Researcher: The target is a DUF1801 domain-containing protein from Actinomycetota, possibly just one domain of it. Its sequence is: MNQHLPPDVQTYLDGIAAAHRPMWDRVEGLVRVLHPDAELRITYGMPTFVVGEHRLAVGVWKHGLSLYGLDESNDAGFIARHPELSTGRGTVKLPTKRAVDFSDEELAATLKAVLSA

The starting binder is an antibody Fv: VH: DVQLQESGPSLVKPSQTLSLTCSVTGDSIAGQFNSWIRKFPGNRLEYMGYVTDTGNEFYNPSLKSRISITRDTSKNQYYLDLNSVTTEDTATYYCANLFSHYWGQGTLVTVSA VL: DIVLTQSPATLSVTPGNSVSLSCRASQSVSQELHWYQQKSHESPRLLIKYESTRQSGIPSRFSGSGSGTDFTLSINSVETEDFGMYFCQQNDNFPLTFGGGTKLEIK

Predicted structure:
């Protein structure tokens, strides 16, 4: 995928710690398969995928990714299967050390549900 | 239901530090962006800053050297410290949850000698 | 900083009539423009997020429109509970900023 990212998004991505960059790239890649035309912009200081009226913000912190904007009623069951990863309303952590615990199929199902009408 | 409540002094002297507490019920602050906003006399709103659920800090450049937002997840509280206040810092201070857009009731702080 | 200019500063209206409130950004904020209502002695209340998406529980008489730099909040058939302050707010670029507000008052 050739990417012509906004400068502020590129600056954020360039600052992602090497340990966490593969997980971020994994999530972006899955979103791009589902929605090739998804917009990526900075909101609240972090990359945000925008598909129509749907938003999914994905930030990186010292232990992995933090996802914002999950609909608990429409997350393809992700929170029900991983209740310990839900840290507040609409917020789910994806620790880098847990990357092998999620198949691409499971992650894609959740991303599809969050970014679809 | 989510409720945010500001607490702290209503009067602070110039050059002191203004310290406020936001107490939250109905949701965990650990999963939220913990923010402070103030409204000056005359209805001008200023976004002071926020700390993300993961500890990243974003402060308005006009306040950068004076502001600190900290939190204690065990008490479900977060805090504003604003150093070296002047009378221009007189305002109603709000804590707010940016994701769910819940706001506290606001607390008026007057900075006066 | 992105400046949001709201006009008019005060809007007097008879209940039942419709009004439009303007918010103009000093540079494009894309769709990252939100509208809040604040009544006397109350907390701000989100009405419209992302330019045109009505927050859950907000009456259908409120709607948002616009593009990039010019945004409008419309209130069809104003009701007495609608009087108060209205603010636009952007989160496209840090620092997050608010407009100066429009006071909606009874004519």
């Amino acid at each position: 995928m050739n990417q012509h990212l906004p400068p502020d998004v590129q600056t954020y991505l360039d600052g992602i710690a090497a340990a966490h960059r593969p997980m971020w790239d994994r999530v972006e890649g899955l979103v791009r398969v589902l929605h090739p035309d998804a917009e990526l912009r900075i909101t609240y200081g972090m990359p945000t995928f925008v598909v129509g009226e749907h938003r999914l913000a994905v930030g990186v912190w010292k232990h992995g990714l933090s996802l914002y904007g999950l609909d608990e009623s429409n997350d393809a069951g992700f929170i029900a299967r991983h209740p310990e990863l839900s840290t507040g309303r609409g917020t789910v952590k994806l620790p880098t050390k847990r990357a092998v615990d999620f198949s691409d199929e499971e992650l894609a199902a959740t991303l599809k549900a969050v970014l679809s009408a | 239901d989510v409720q945010l409540q500001e607490s702290g002094p209503s009067l602070v002297k110039p050059s002191q530090t203004l310290s406020l507490t936001c107490s939250v019920t109905g949701d965990s602050i650990a999963g939220q962006f913990n923010s402070w906003i103030r409204k000056f006399p005359g209805n001008r709103l200023e976004y002071m800053g926020y700390v993300t659920d993961t500890g990243n800090e974003f402060y308005n450049p006009s306040l950068k050297s004076r502001i600190s937002i900290t939190r204690d997840t065990s008490k479900n509280q977060y805090y504003l410290d604003l150093n070296s206040v002047t009378t221009e810092d007189t305002a109603t201070y709000y804590c707010a949850n940016l994701f769910s857009h819940y706001w506290g009731q606001g607390t008026l702080v007057t900075v006066s000698a | 900083d992105i400046v949001l200019t709201q006009s008019p500063a005060t809007l007097s209206v008879t209940p039942g009539n419709s009004v439009s409130l303007s918010c103009r950004a000093s540079q494009s904020v894309s769709q990252e423009l939100h509208w809040y209502q604040q009544k006397s002695h109350e907390s701000p209340r989100l009405l419209i997020k992302y330019e045109s998406t009505r927050q859950s529980g907000i009456p259908s008489r409120f709607s948002g429109s616009g593009s990039g730099t010019d945004f409008t909040l419309s209130i069809n058939s104003v009701e007495t509970e609608d009087f108060g302050m209205y603010f636009c707010q952007q989160n496209d670029n840090f620092p997050l900023t608010f407009g100066g507000g429009t006071k909606l008052e009874i004519k």

Which site are we discussing?

Modeller: A surface of strands and loops within R41 to G69 and T87 to K93. Binder residues take H: or L: for the heavy or light chain, target residues have no prefix, and numbering is sequential along each chain. Every structure and binding verdict here comes from computation, not measurement.

Researcher: Assume H:D53->M in CDR-H2 and L:L96->F in CDR-L3 are introduced. Is binding predicted to drop?

Modeller: Yes, it is predicted to drop. Neither the start nor this more hydrophobic mutant has a reliable pose, so contacts cannot explain why. The start remains the running best.

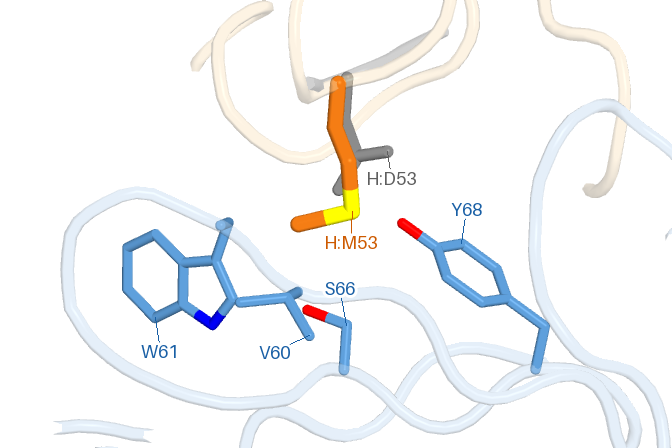
H:D53->M near V60, W61, S66 and Y68, with the old binder overlaid on the new pose, the old side chain gray, the new orange and target residues blue. The close-ups each come from a single predicted structure, whose polar contacts are dashed; a bond that most other predictions lack is treated as absent in the text.

Researcher: Give a verdict on H:S100->D in CDR-H3 with L:D92->Y in CDR-L3: tighter, looser or the same?

Modeller: Far tighter, by prediction, and a defined pose emerges. H:D100 forms a salt bridge with R89. L:Y92 hydrogen-bonds to D8, rests against I42 and pairs backbone to backbone with Y44 and G45. Pairing opposite charges and removing an acid near D8 could both help. The two edits enter the running best.

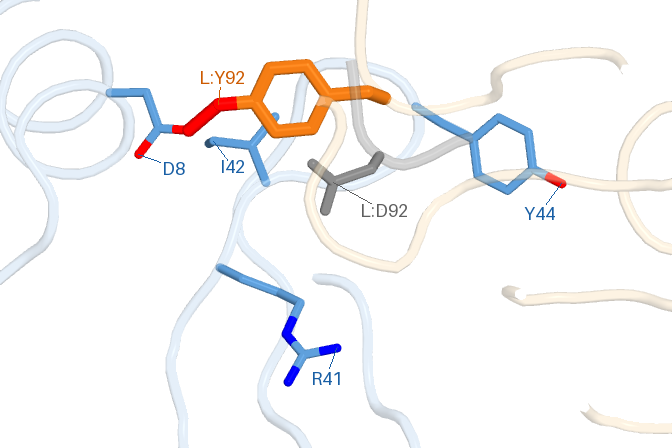
L:D92->Y beside D8, R41, I42 and Y44.

Researcher: Is the mutant with L:E32->H in CDR-L1 and L:Y92->F a better binder than the running best?

Modeller: No, it is predicted to be far poorer, with no dependable pose. L:E32 forms salt bridges with R41 and R55 and a hydrogen bond to T43, and histidine lacks its negative charge. Phenylalanine lacks the hydroxyl that L:Y92 can offer D8. Either loss could matter.

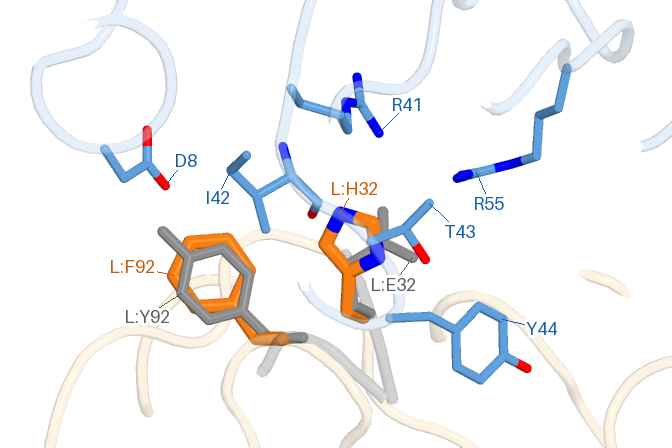
L:E32->H and L:Y92->F overlaid on the earlier pose, near D8, R41, T43 and R55.

Researcher: Would H:N56->K in CDR-H2 with H:F99->Y in CDR-H3 be expected to raise or lower binding?

Modeller: Lower it, most likely. H:N56 lies against W61, whereas lysine only grazes Y12. H:Y99 meets Y44 and Y68 just as phenylalanine does, with no evident gain from its hydroxyl. The lost W61 contact may be the cost.

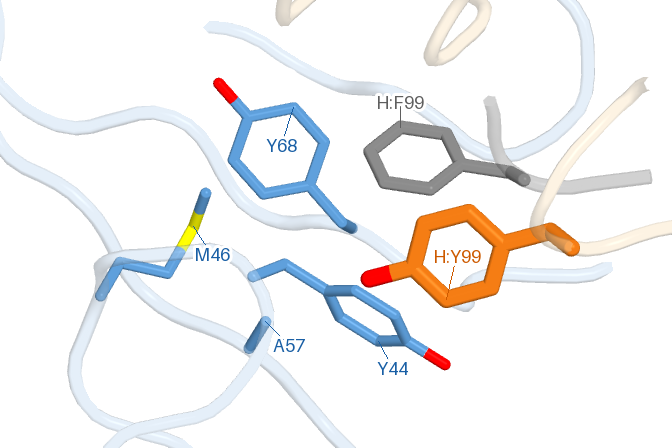
H:F99->Y among Y44, M46, A57 and Y68.

Researcher: Suppose we introduce L:E32->Y and, in CDR-L2, L:Y50->G. Does predicted binding fall?

Modeller: Yes, steeply, and the pose becomes uncertain. Tyrosine cannot replace the salt bridges of L:E32, and glycine removes the ring that L:Y50 lays against R55. Both edits strip partners from the same arginine patch, which plausibly explains the fall.

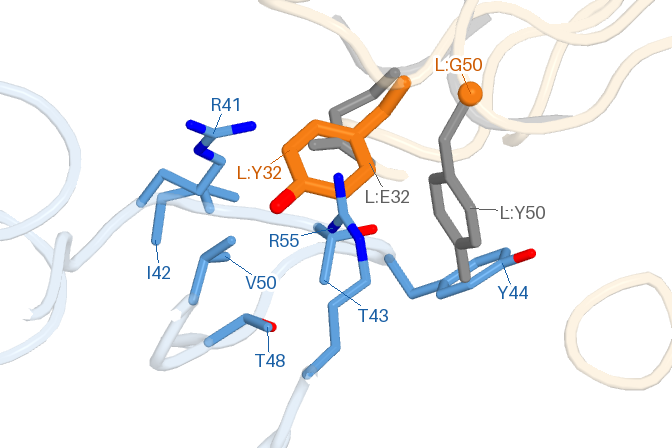
L:E32->Y and L:Y50->G overlaid on the earlier pose, around R41, T43 and R55.

Researcher: Tighter, looser or unchanged for H:D27->E in CDR-H1 with L:Y92->F?

Modeller: Much looser in the prediction, without a trustworthy pose. H:D27 forms a salt bridge with R89, and glutamate keeps the charge but lengthens the reach. L:Y92->F now appears in two heavy losses, casting suspicion on the missing hydroxyl, though it is never tried alone.

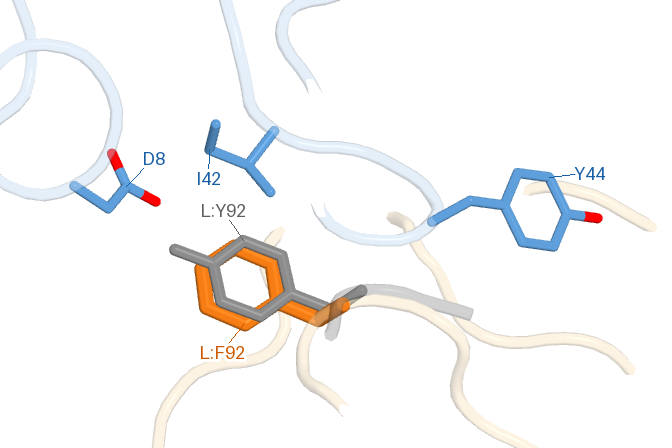
L:Y92->F overlaid on the earlier pose, near D8, I42 and Y44.

Researcher: Does H:G31->D in CDR-H1 with L:N93->S in CDR-L3 make a better binder?

Modeller: No, a much poorer one is predicted, with no settled pose. H:G31 hydrogen-bonds through its backbone to T87 and T91, while L:N93 only brushes G45. I suspect aspartate disturbs that close backbone approach, although the serine could contribute.

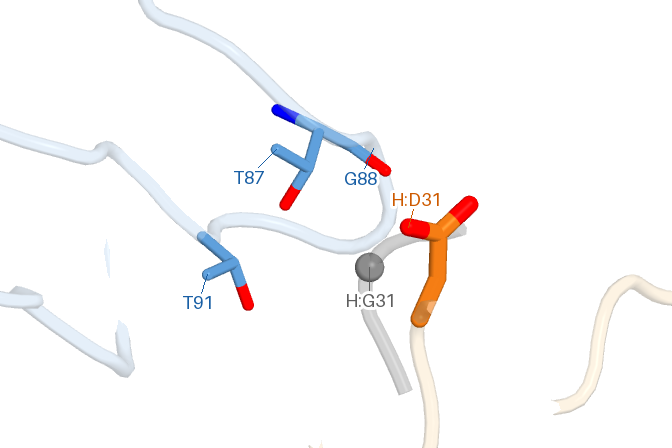
H:G31->D beside T87, G88 and T91.

Researcher: Relative to the running best, should H:D53->L with L:N93->Y raise or lower predicted binding?

Modeller: Lower it greatly, leaving the pose unresolved. H:D53 hydrogen-bonds to S66 and Y68 and sits against Y68 and T91. Leucine's side chain cannot make those bonds and may fit badly. Tyrosine also adds bulk at a light-chain position just within reach of G45.

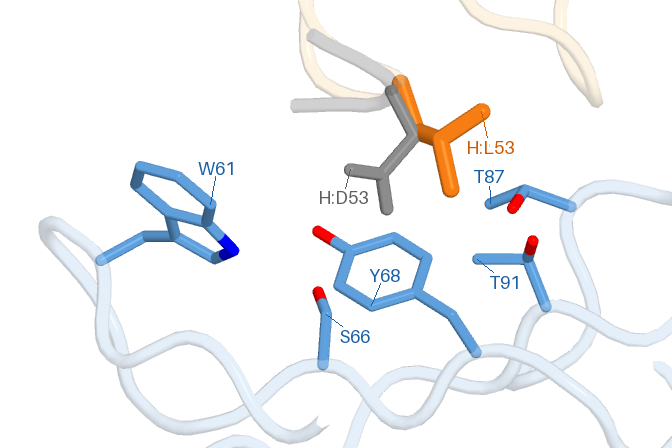
H:D53->L overlaid on the earlier pose, near S66, Y68, T87 and T91.

Researcher: Assume H:D53->P and H:F99->W go in. Is a drop predicted?

Modeller: No, a large rise is, and both join the running best. Proline gives up the aspartate's hydrogen bonds but nestles against Y68, T87 and T91, while H:T54 gains a hydrogen bond to Y68. Tryptophan keeps Y44 and Y68 and also reaches M46. Some contacts go, including the bond from H:G31 to T91. A stiffer CDR-H2 and a broader aromatic ring may both help, and the aspartate is evidently dispensable here.

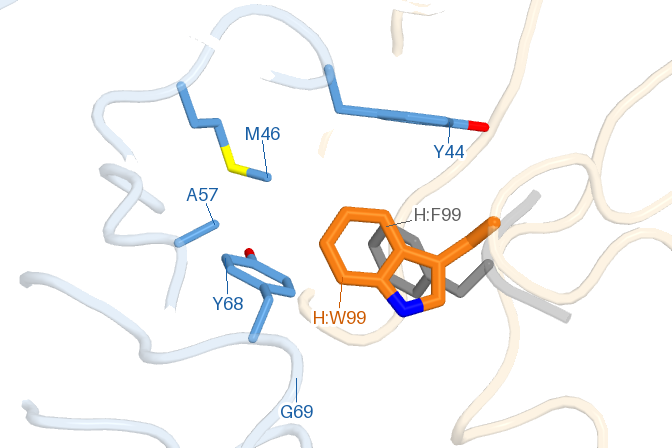
H:F99->W among Y44, M46, A57, Y68 and G69.

Researcher: What is the verdict on H:G31->S with H:L98->F in CDR-H3?

Modeller: Far looser, as modelled, with no clear pose. H:G31 pairs with the backbone of T87, and H:L98 makes only glancing contact with Y44. Even serine might alter the loop's shape, or the larger ring might crowd its surroundings.

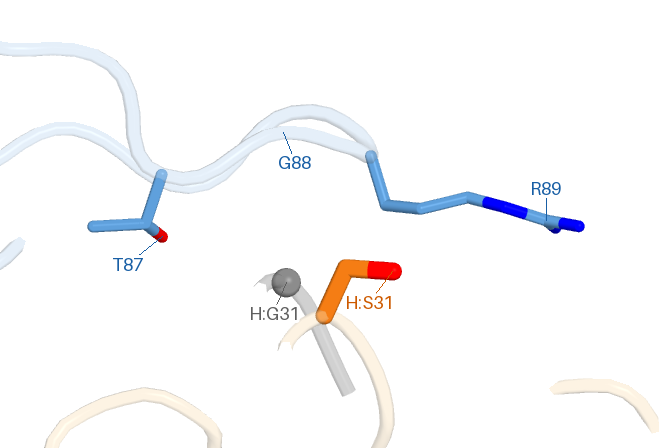
H:G31->S near T87, G88 and R89.

Researcher: Is the version with H:A30->N in CDR-H1 and H:P53->L the better binder?

Modeller: No, it is computed to be far poorer. Position H:30 trades a faint contact with T87 for one with R89. Leucine keeps T87 but loses Y68 and T91, and the hydrogen bonds from H:T54 to Y68 and H:N56 to the V60 backbone vanish. H:L98 and H:W99 gain backbone bonds to Y44, but these apparently cannot offset a less well seated CDR-H2.

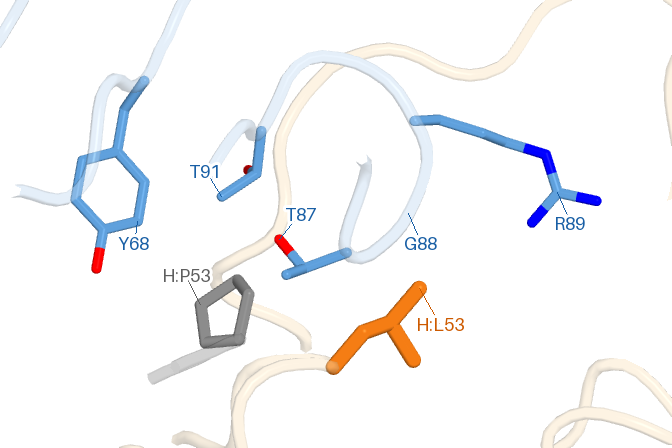
H:P53->L beside Y68, T87 and T91.

Researcher: Would H:G31->W with H:P53->L be expected to raise or lower binding?

Modeller: Lower it sharply, most likely, and no convincing pose remains. Tryptophan brings great bulk where glycine approaches the T87 backbone, and leucine again displaces the compact proline from Y68, T87 and T91. Both could crowd the same target loop.

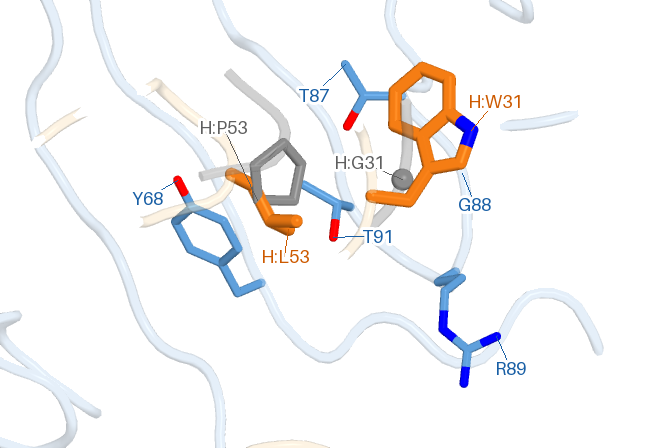
H:G31->W and H:P53->L near Y68, T87, G88, R89 and T91.

Researcher: Take H:F33->I in CDR-H1 with H:T52->N in CDR-H2. Is binding predicted to drop?

Modeller: No, it is predicted to rise, making this the running best. Isoleucine retains phenylalanine's contacts with Y44 and Y68. H:T52 scarcely reaches Y68, whereas asparagine hydrogen-bonds to the Y44 backbone, a plausible gain. The pose also shifts: H:D27 exchanges its R89 salt bridge for a bond to that residue's backbone, H:G31 bonds to T91 instead of T87, and H:P53 leaves T91. Neither edit can take sole credit.

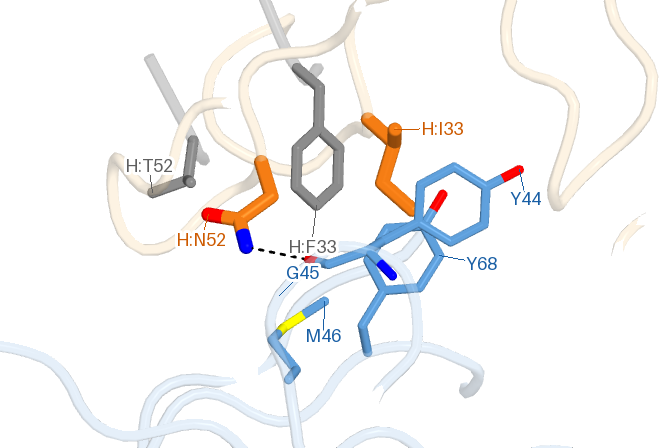
H:F33->I and H:T52->N around Y44, G45, M46 and Y68.

Researcher: Tighter, looser or the same with H:I33->W and L:E32->Y?

Modeller: The prediction is far looser, with the pose in doubt. Tryptophan may be too large for isoleucine's place against Y44 and Y68, and tyrosine again removes the salt bridges to R41 and R55.

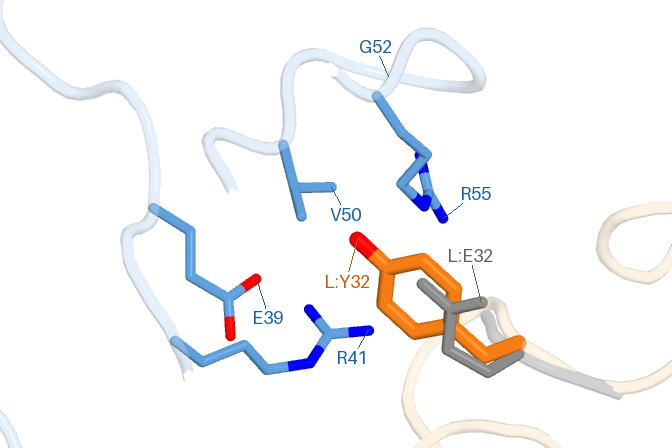
L:E32->Y overlaid on the earlier pose, near E39, R41 and R55.

Researcher: Does H:G31->V with L:Y50->F improve on the running best?

Modeller: No, it is predicted to bind less well. Valine keeps the backbone bond to T91 and adds packing against T87, G88 and T91, so a side chain can fit here. L:F50 still lies against E53 and R55. Elsewhere, M46 passes from H:T54 to H:P53, and the hydrogen bonds from the H:P53 backbone to K93 and from L:N91 to Y44 disappear. Those losses may outweigh the packing.

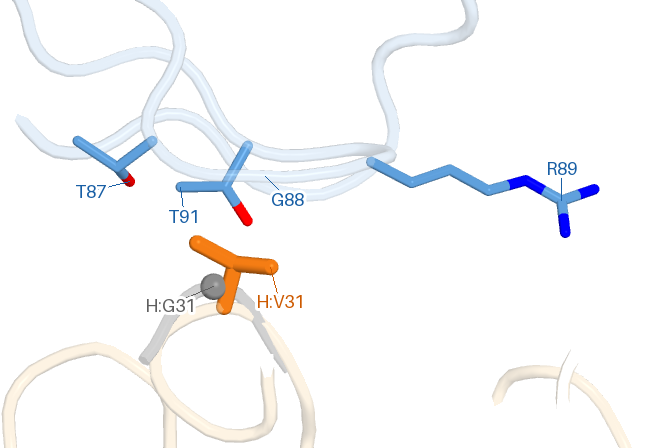
H:G31->V beside T87, G88, R89 and T91.

Researcher: Which design is best overall?

Modeller: The one carrying H:F33->I, H:T52->N, H:D53->P, H:F99->W, H:S100->D and L:D92->Y. It is predicted to bind far better than the start, with a confidently modelled interface. Its sequence is: VH: DVQLQESGPSLVKPSQTLSLTCSVTGDSIAGQINSWIRKFPGNRLEYMGYVNPTGNEFYNPSLKSRISITRDTSKNQYYLDLNSVTTEDTATYYCANLWDHYWGQGTLVTVSA VL: DIVLTQSPATLSVTPGNSVSLSCRASQSVSQELHWYQQKSHESPRLLIKYESTRQSGIPSRFSGSGSGTDFTLSINSVETEDFGMYFCQQNYNFPLTFGGGTKLEIK

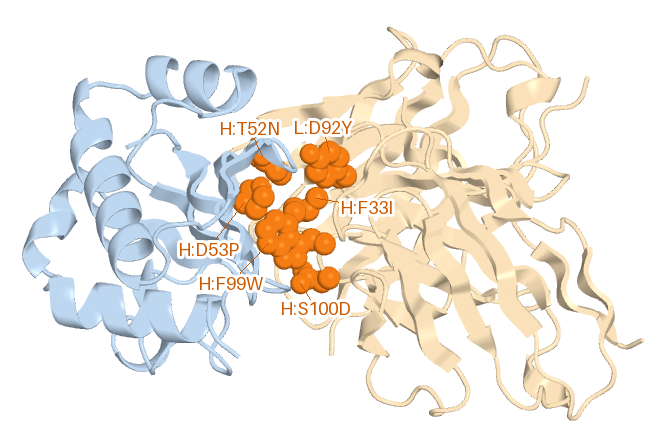
The whole final complex, with the target pale blue, the binder pale orange and side chains that differ from the start as orange spheres.

Researcher: What does this target want from a binder?

Modeller: The predictions favor hydrophobic cover for Y44 and Y68, from a broad aromatic at H:W99 and a moderate side chain at H:I33, with H:Y50, L:F94 and L:L96 also against Y44. Hydrogen bonds surround this core: H:N52 and L:N91 reach Y44, and H:N97 and H:D100 reach Y68. A compact H:P53 suits Y68, while H:T54 covers M46 and G59 to W61.

They also favor acids facing the arginines, with L:E32 at R41 and R55 and H:D1 and H:D27 near R89. Tyrosines L:Y50 and L:Y92 end up against R55 and R41, respectively, and glycine at H:31 remains preferred beside the T87 to T91 stretch.

The predictions argue against removing the charge at L:32, replacing H:G31, and using leucine at H:53, phenylalanine at L:92 or tryptophan at H:33. Since every edit comes paired with another, each of these preferences is an inference.